Antibody variants against the bacterial calcium sensor EFh

The target is the bacterial calcium sensor EFh, or possibly one domain of it. The site is mostly helical, with a run of acidic side chains beside a small hydrophobic and aromatic patch.

Target sequence: MADLNEDEIDELREVFDHYDGDGNGVIDRDEFAKLMKTLAPDFSDDEIETGLEVLDENRNGVIEWDEFLKWWSGR

Starting antibody Fv: VH: QVQLVQSGAEVKKPGASVKVSCKAFGYTFTFSSIHWVRQAPGQGLEWVGWIFPGDGKTNYAQKFQGRVTMTRDTSISTAYMELSRLRSDDTAVYYCARPKYGGGVMGIWGQGTMVTVSS VL: DIQMTQSPSSVSASVGDRVTIACRASESVSNLLNWYQQRPGKAPQLLIYAASRLHSGVPSRFSGSGSGTDFTLTINSLQPEDFATYYCQQSGSSRATFGGGTKLEIK

All structures and effects on binding here are computed rather than measured. Numbering is sequential along each chain, not by an antibody scheme. Binder residues carry their chain name, heavy or light, and residues without one are the target's.

The starting contacts come from the heavy chain. Heavy F31 lies against E11, V15, T38 and L39, while heavy W50, heavy F52, heavy D55 and heavy K57 gather around H18. Hydrogen bonds join CDR-H1 to E11 and the CDR-H3 backbone to E14.

1. The first candidate combines heavy T30H in CDR-H1 with heavy Y101N and heavy G103R in CDR-H3. The threonine grazes T38, the tyrosine has no steady partner, and the glycine backbone hydrogen-bonds to E14. Predicted affinity improves, and this becomes the running best. Heavy H30 still grazes T38, heavy N101 brushes D10, and heavy R103 rests on D17. Heavy K100 gains a salt bridge to D7, while heavy G102 loses its backbone bond to E14. Added positive charge plausibly suits this acidic surface, though no single edit can take the credit.

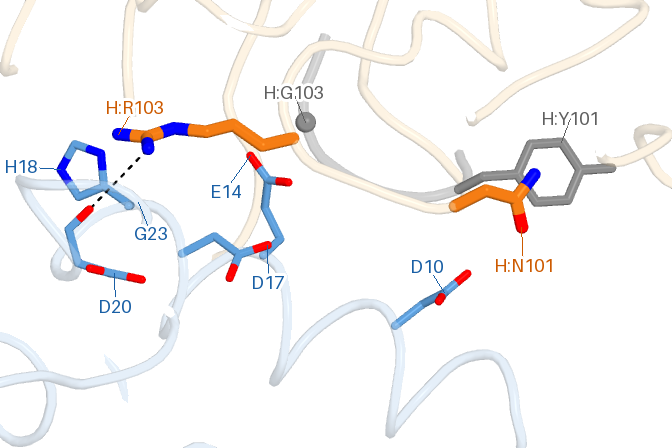
Heavy G103R and heavy Y101N near D10, E14 and D17, with old side chains gray, new ones orange and target residues blue. Each close-up shows one of several predicted models, with close polar atoms joined by dashes; the text counts only contacts that most of the models share.

2. Heavy F52T in CDR-H2 comes with heavy P99Y in CDR-H3. The phenylalanine nestles among V15, H18, Y19 and T38, and the proline lies against E14. One would expect this variant to bind far more weakly than the running best. It cannot be placed reliably on the target, so there are no new contacts to read. Losing the ring or crowding the proline's position could each be responsible.

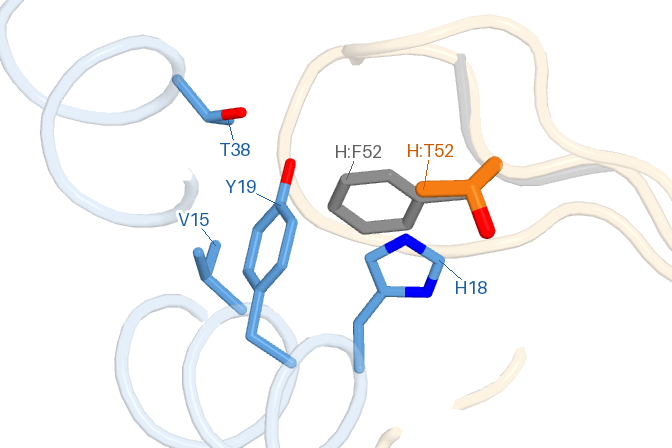
Heavy F52T laid onto the earlier design's pose, beside V15, H18, Y19 and T38.

3. Heavy T28R replaces a CDR-H1 threonine that hydrogen-bonds to E11 through backbone and side chain. It yields a binder predicted to grip about as firmly as the running best, and the threonine stays. The arginine makes a salt bridge with E11, apparently an even trade for the hydrogen bonding.

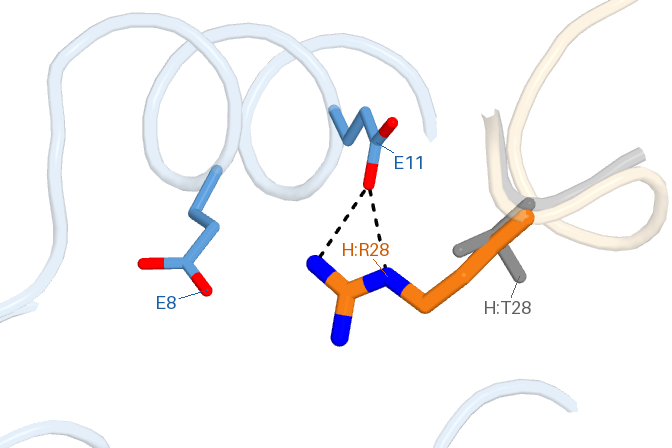
Heavy T28R beside E8 and E11.

4. Heavy H30T restores the starting threonine where the histidine grazes T38, and heavy K57L replaces a CDR-H2 lysine lying against H18. Under these edits, modelled affinity goes up, and both are carried forward. Heavy T30 also grazes T38 and heavy L57 also lies against H18, so the contacts alone do not explain the gain. Leucine may cover the histidine ring without the cost of partly burying a charge, but neither edit is tested alone.

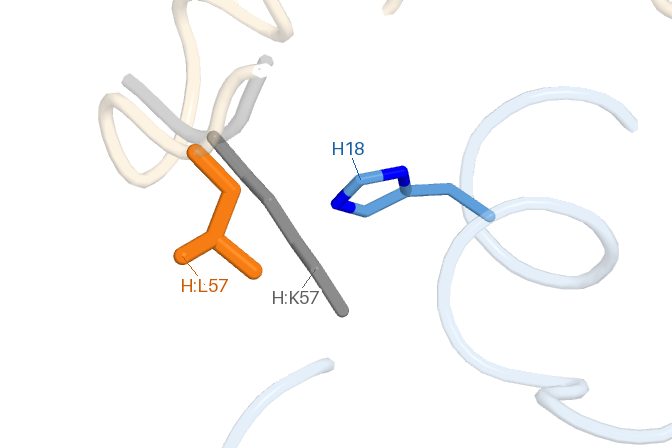
Heavy K57L beside H18.

5. Heavy S32T adds a methyl group to a CDR-H1 serine that hydrogen-bonds to E14. Predicted affinity is essentially unaltered, and the serine is kept. The threonine packs against E14 instead of bonding to it, while backbone hydrogen bonds appear from heavy N101 to D10 and from heavy R103 to E14. The gains and the loss seem to cancel.

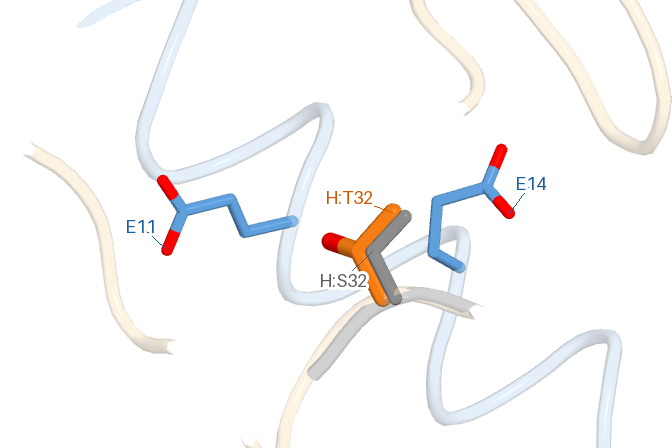
Heavy S32T beside E11 and E14.

6. Heavy R103I replaces the arginine that, in the running best, rests on D17 and hydrogen-bonds to the backbone of D17 and D20. One would expect this variant to bind more weakly, and it is set aside. Isoleucine still rests on D17, but its side chain has neither charge nor a hydrogen-bond donor. That suggests the arginine offers more than packing.

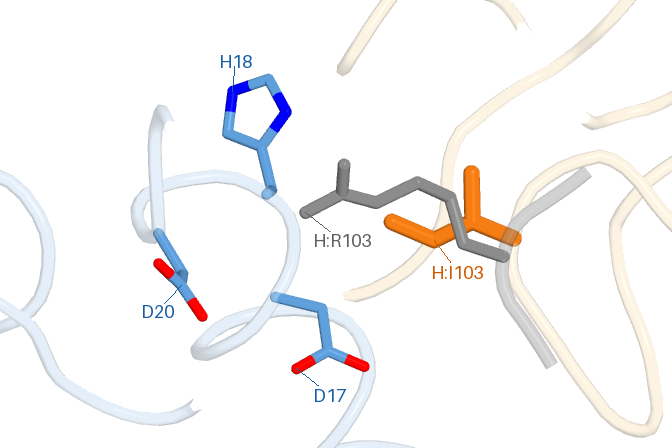
Heavy R103I beside D17, H18 and D20.

7. Heavy W50S, heavy F52L and heavy G54N all fall in CDR-H2. The tryptophan leans on H18, the phenylalanine meets V15, H18, Y19 and T38, and the glycine just reaches T38. Together they yield a binder predicted to grip far less firmly than the running best. No dependable binding position emerges. Stripping the aromatic rings from around H18 is a likely cause, though the glycine edit may contribute.

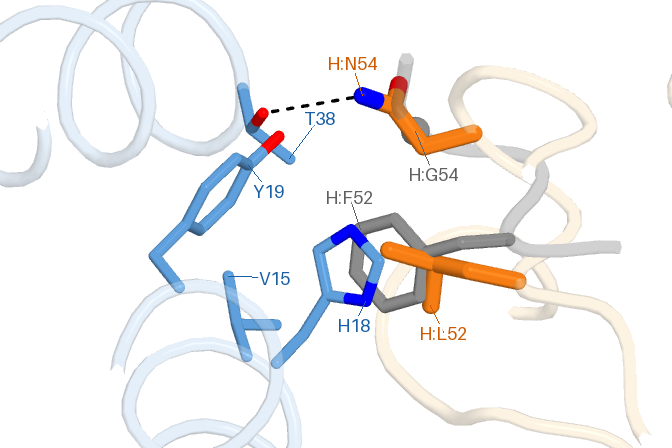
Heavy F52L and heavy G54N beside V15, H18, Y19 and T38.

8. Heavy F52I changes only the phenylalanine that sits among V15, H18, Y19 and T38. Under this edit, computed affinity drops steeply, and the running best stands. Again the antibody's placement is uncertain, but this time the loss belongs to one position. Isoleucine is hydrophobic too, so the patch probably needs the reach and flat face of the ring.

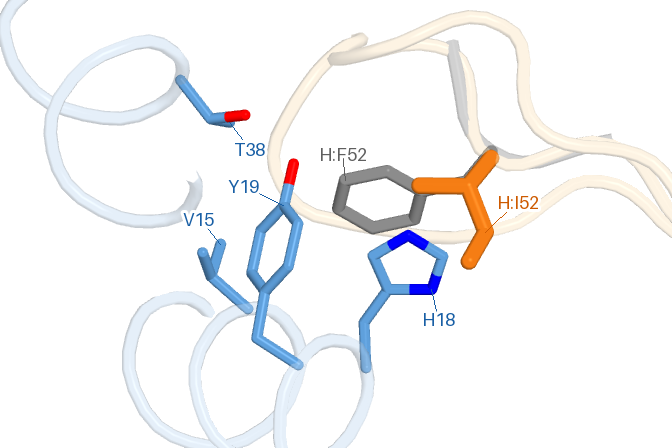
Heavy F52I laid onto the earlier design's pose, beside V15, H18, Y19 and T38.

9. Heavy T28I swaps the threonine hydrogen-bonded to E11 for a similarly branched but nonpolar residue. Predicted affinity is compromised, and the edit is dropped. Isoleucine only skims E11, and a new salt bridge from heavy R98 and backbone bond from heavy N101, each to D10, do not make up for it. Since arginine is tolerated here, what seems to matter is a polar partner for E11.

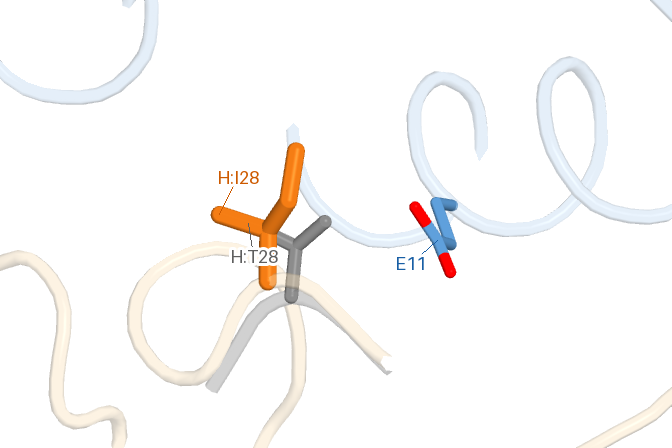
Heavy T28I beside E11.

10. Heavy R103K exchanges one basic residue for another, where the arginine lies on D17 and bonds to the backbone of D17 and D20. One would expect this variant to bind about as tightly as the running best, which keeps its arginine. Lysine retains the bond to the D17 backbone but not to D20. Set beside the isoleucine result, this points to positive charge, the D17 bond, or both as the useful features.

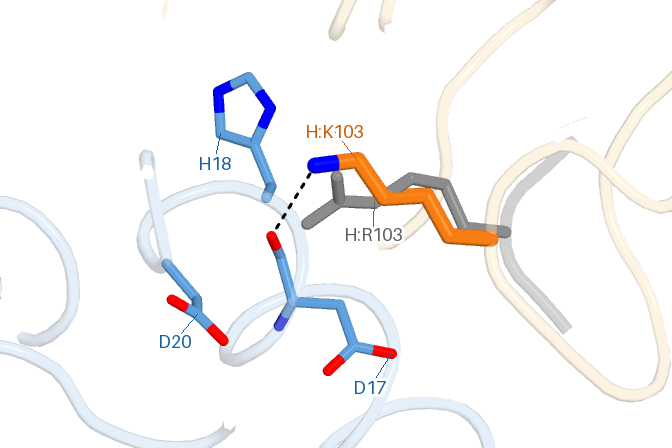
Heavy R103K beside D17, H18 and D20.

11. Heavy S32K puts a long, basic side chain in place of the serine hydrogen-bonded to E14. It yields a binder predicted to grip more firmly, which becomes the running best. The lysine lies along D10, E11 and E14 and forms salt bridges with D10 and E14. Around it, heavy R98 gains a salt bridge to D10, and backbone bonds form from heavy S33 to E14 and from heavy N101 to D10. Lysine probably helps by spanning carboxylates a helical turn apart, for which serine and threonine lack the length and charge.

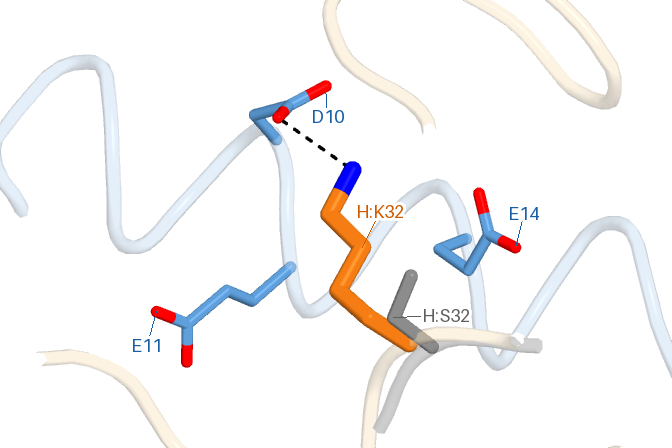
Heavy S32K beside D10, E11 and E14.

12. Heavy T28Y is paired with heavy N101V. The threonine hydrogen-bonds to E11, and the asparagine bonds to D10 through its own backbone. Under these edits, modelled affinity falls far below that of the running best. Heavy Y28 hardly meets E11, whereas heavy V101 keeps the backbone bond and heavy K32 adds a bond to the backbone of D10. The lost E11 bond echoes heavy T28I, but tyrosine's bulk or valine's nonpolar side chain could add to the cost.

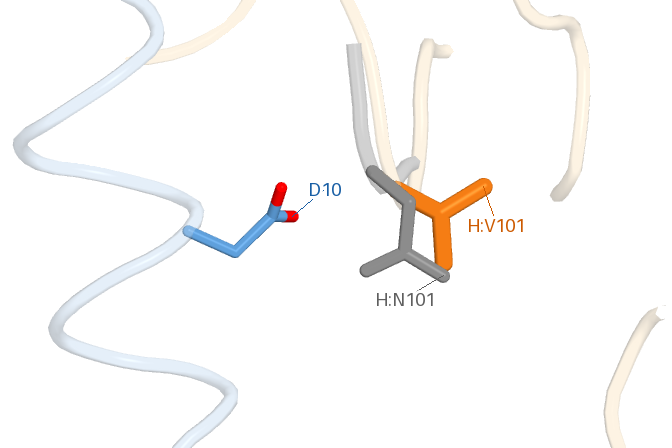
Heavy N101V beside D10.

13. Heavy R103M puts a flexible, uncharged side chain where the arginine now bonds to the backbone of D17. Predicted affinity is severely compromised, so the arginine stays. Methionine loses that bond and makes only glancing contact with E14 and H18. As with isoleucine, a nonpolar residue seems unable to stand in for a charged donor.

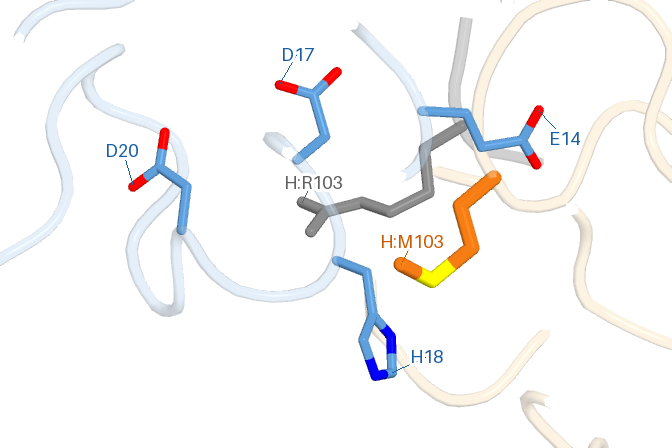
Heavy R103M beside E14, D17, H18 and D20.

14. This candidate carries heavy K32H, heavy K100H and heavy N101P. Heavy K32 bridges D10 and E14, heavy K100 pairs with D7, and the heavy N101 backbone bonds to D10. One would expect the variant to bind far more weakly than the running best. Heavy H32 touches E11 and E14 without salt bridges, and the other new residues find no lasting contact. Heavy S33 also loses its bonds to E14, and heavy R98 its bridge to D10. Histidine is mostly neutral and proline has no backbone NH, which could explain the unravelled network, though the edits cannot be separated.

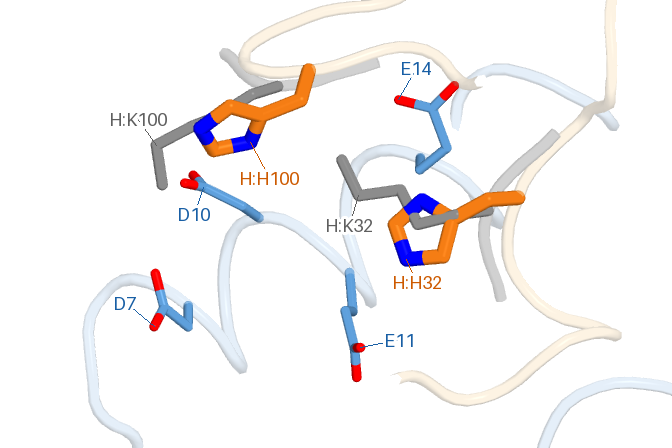
Heavy K32H and heavy K100H beside D7, D10, E11 and E14.

15. Heavy D55L replaces the CDR-H2 aspartate that hydrogen-bonds to H18 and Y19. It yields a binder predicted to grip far less firmly than the running best. The modelled complex is too uncertain to show new contacts. Leucine has a similar shape but no side-chain acceptor, so those hydrogen bonds probably help to seat the loop.

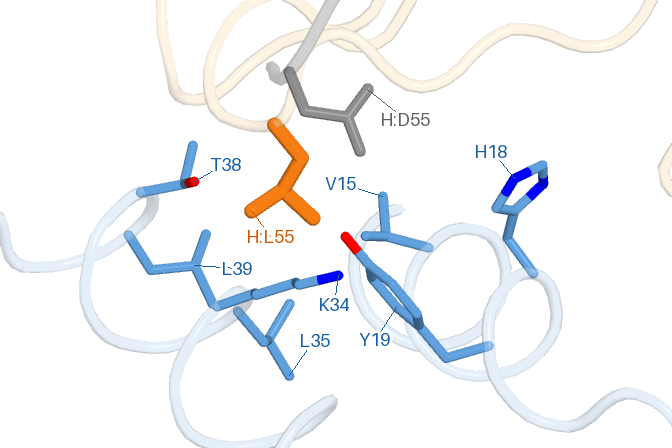
Heavy D55L near V15, H18, Y19 and T38.

16. Heavy K32S and heavy S33T change neighbors in CDR-H1. The lysine bridges D10 and E14, and the serine bonds to E14 through backbone and side chain. Under these edits, computed affinity goes down, and neither is kept. Heavy S32 hydrogen-bonds to E14, which heavy T33 scarcely reaches. Heavy R98 switches from D10 to E14, heavy P99 comes off E14, and heavy N101 loses its bond to D10. Undoing heavy S32K could account for the decline, leaving the threonine's own effect unclear.

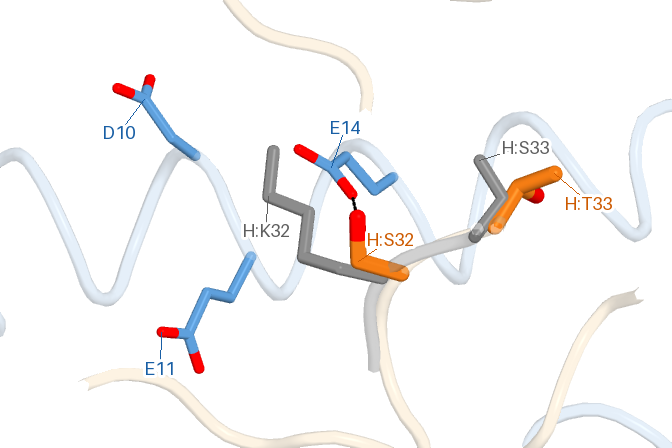
Heavy K32S and heavy S33T beside D10, E11 and E14.

17. Heavy P99R replaces the CDR-H3 proline lying against E14. Predicted affinity is badly compromised, and the proline stays. Yet the arginine packs against E14 and forms salt bridges with E14 and D17, and heavy D55 gains packing on H18. What disappears is the hold of heavy R98 and heavy N101 on D10. Proline may shape the loop for those neighbors, a role that extra charge would not replace.

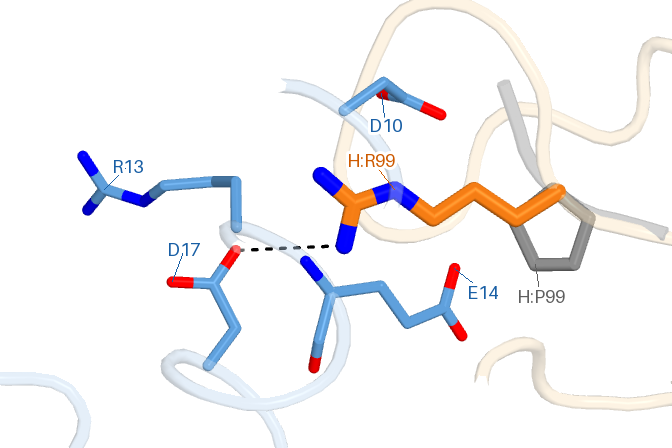
Heavy P99R beside D10, R13, E14 and D17.

18. Heavy G54L comes with heavy P99N. The glycine lightly touches T38, and the proline rests on E14. One would expect this variant to bind far more weakly than the running best, which is retained. It has no trustworthy position on the target. Glycine and proline both have unusual backbone preferences, so either edit might distort its loop.

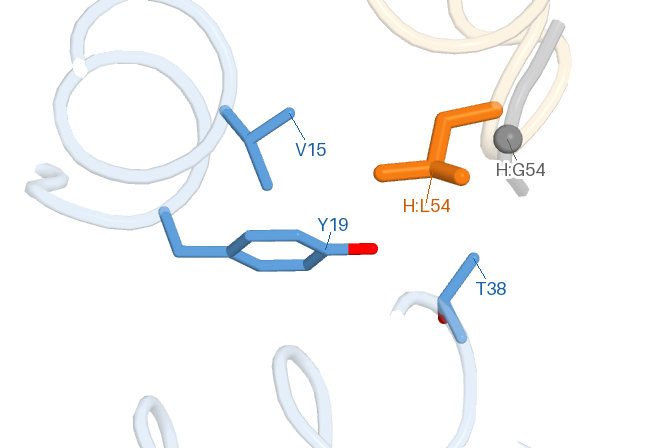
Heavy G54L beside V15, Y19 and T38.

The overall best is candidate 11, predicted to bind far better than the start, with a confidently modelled interface. It carries heavy S32K, heavy K57L, heavy Y101N and heavy G103R, and its light chain is unchanged.

Final sequence: VH: QVQLVQSGAEVKKPGASVKVSCKAFGYTFTFKSIHWVRQAPGQGLEWVGWIFPGDGLTNYAQKFQGRVTMTRDTSISTAYMELSRLRSDDTAVYYCARPKNGRGVMGIWGQGTMVTVSS VL: DIQMTQSPSSVSASVGDRVTIACRASESVSNLLNWYQQRPGKAPQLLIYAASRLHSGVPSRFSGSGSGTDFTLTINSLQPEDFATYYCQQSGSSRATFGGGTKLEIK

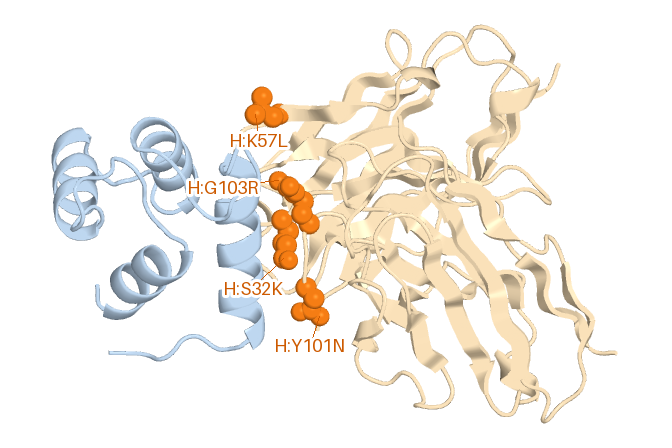
The whole final complex, with the target pale blue, the binder pale orange and side chains that differ from the start as orange spheres.

Along the target's acidic helix, the predictions favor well-placed positive charge: lysine at heavy 32 between D10 and E14, and arginine or lysine at heavy 103 by the D17 backbone. Heavy 28 does best with a polar partner for E11, either threonine or arginine. In support, heavy R98 and heavy N101 engage D10, heavy K100 pairs with D7, and heavy S33 and heavy P99 meet E14.

On the neighboring patch, they favor phenylalanine at heavy 52 and aspartate at heavy 55 to bond with H18 and Y19. Heavy F31, heavy W50 and heavy L57 supply further packing, though none is tested alone. The predictions argue against removing the heavy 52 ring, putting nonpolar residues at heavy 28, 55 or 103, and replacing heavy P99, even with a residue that makes salt bridges of its own.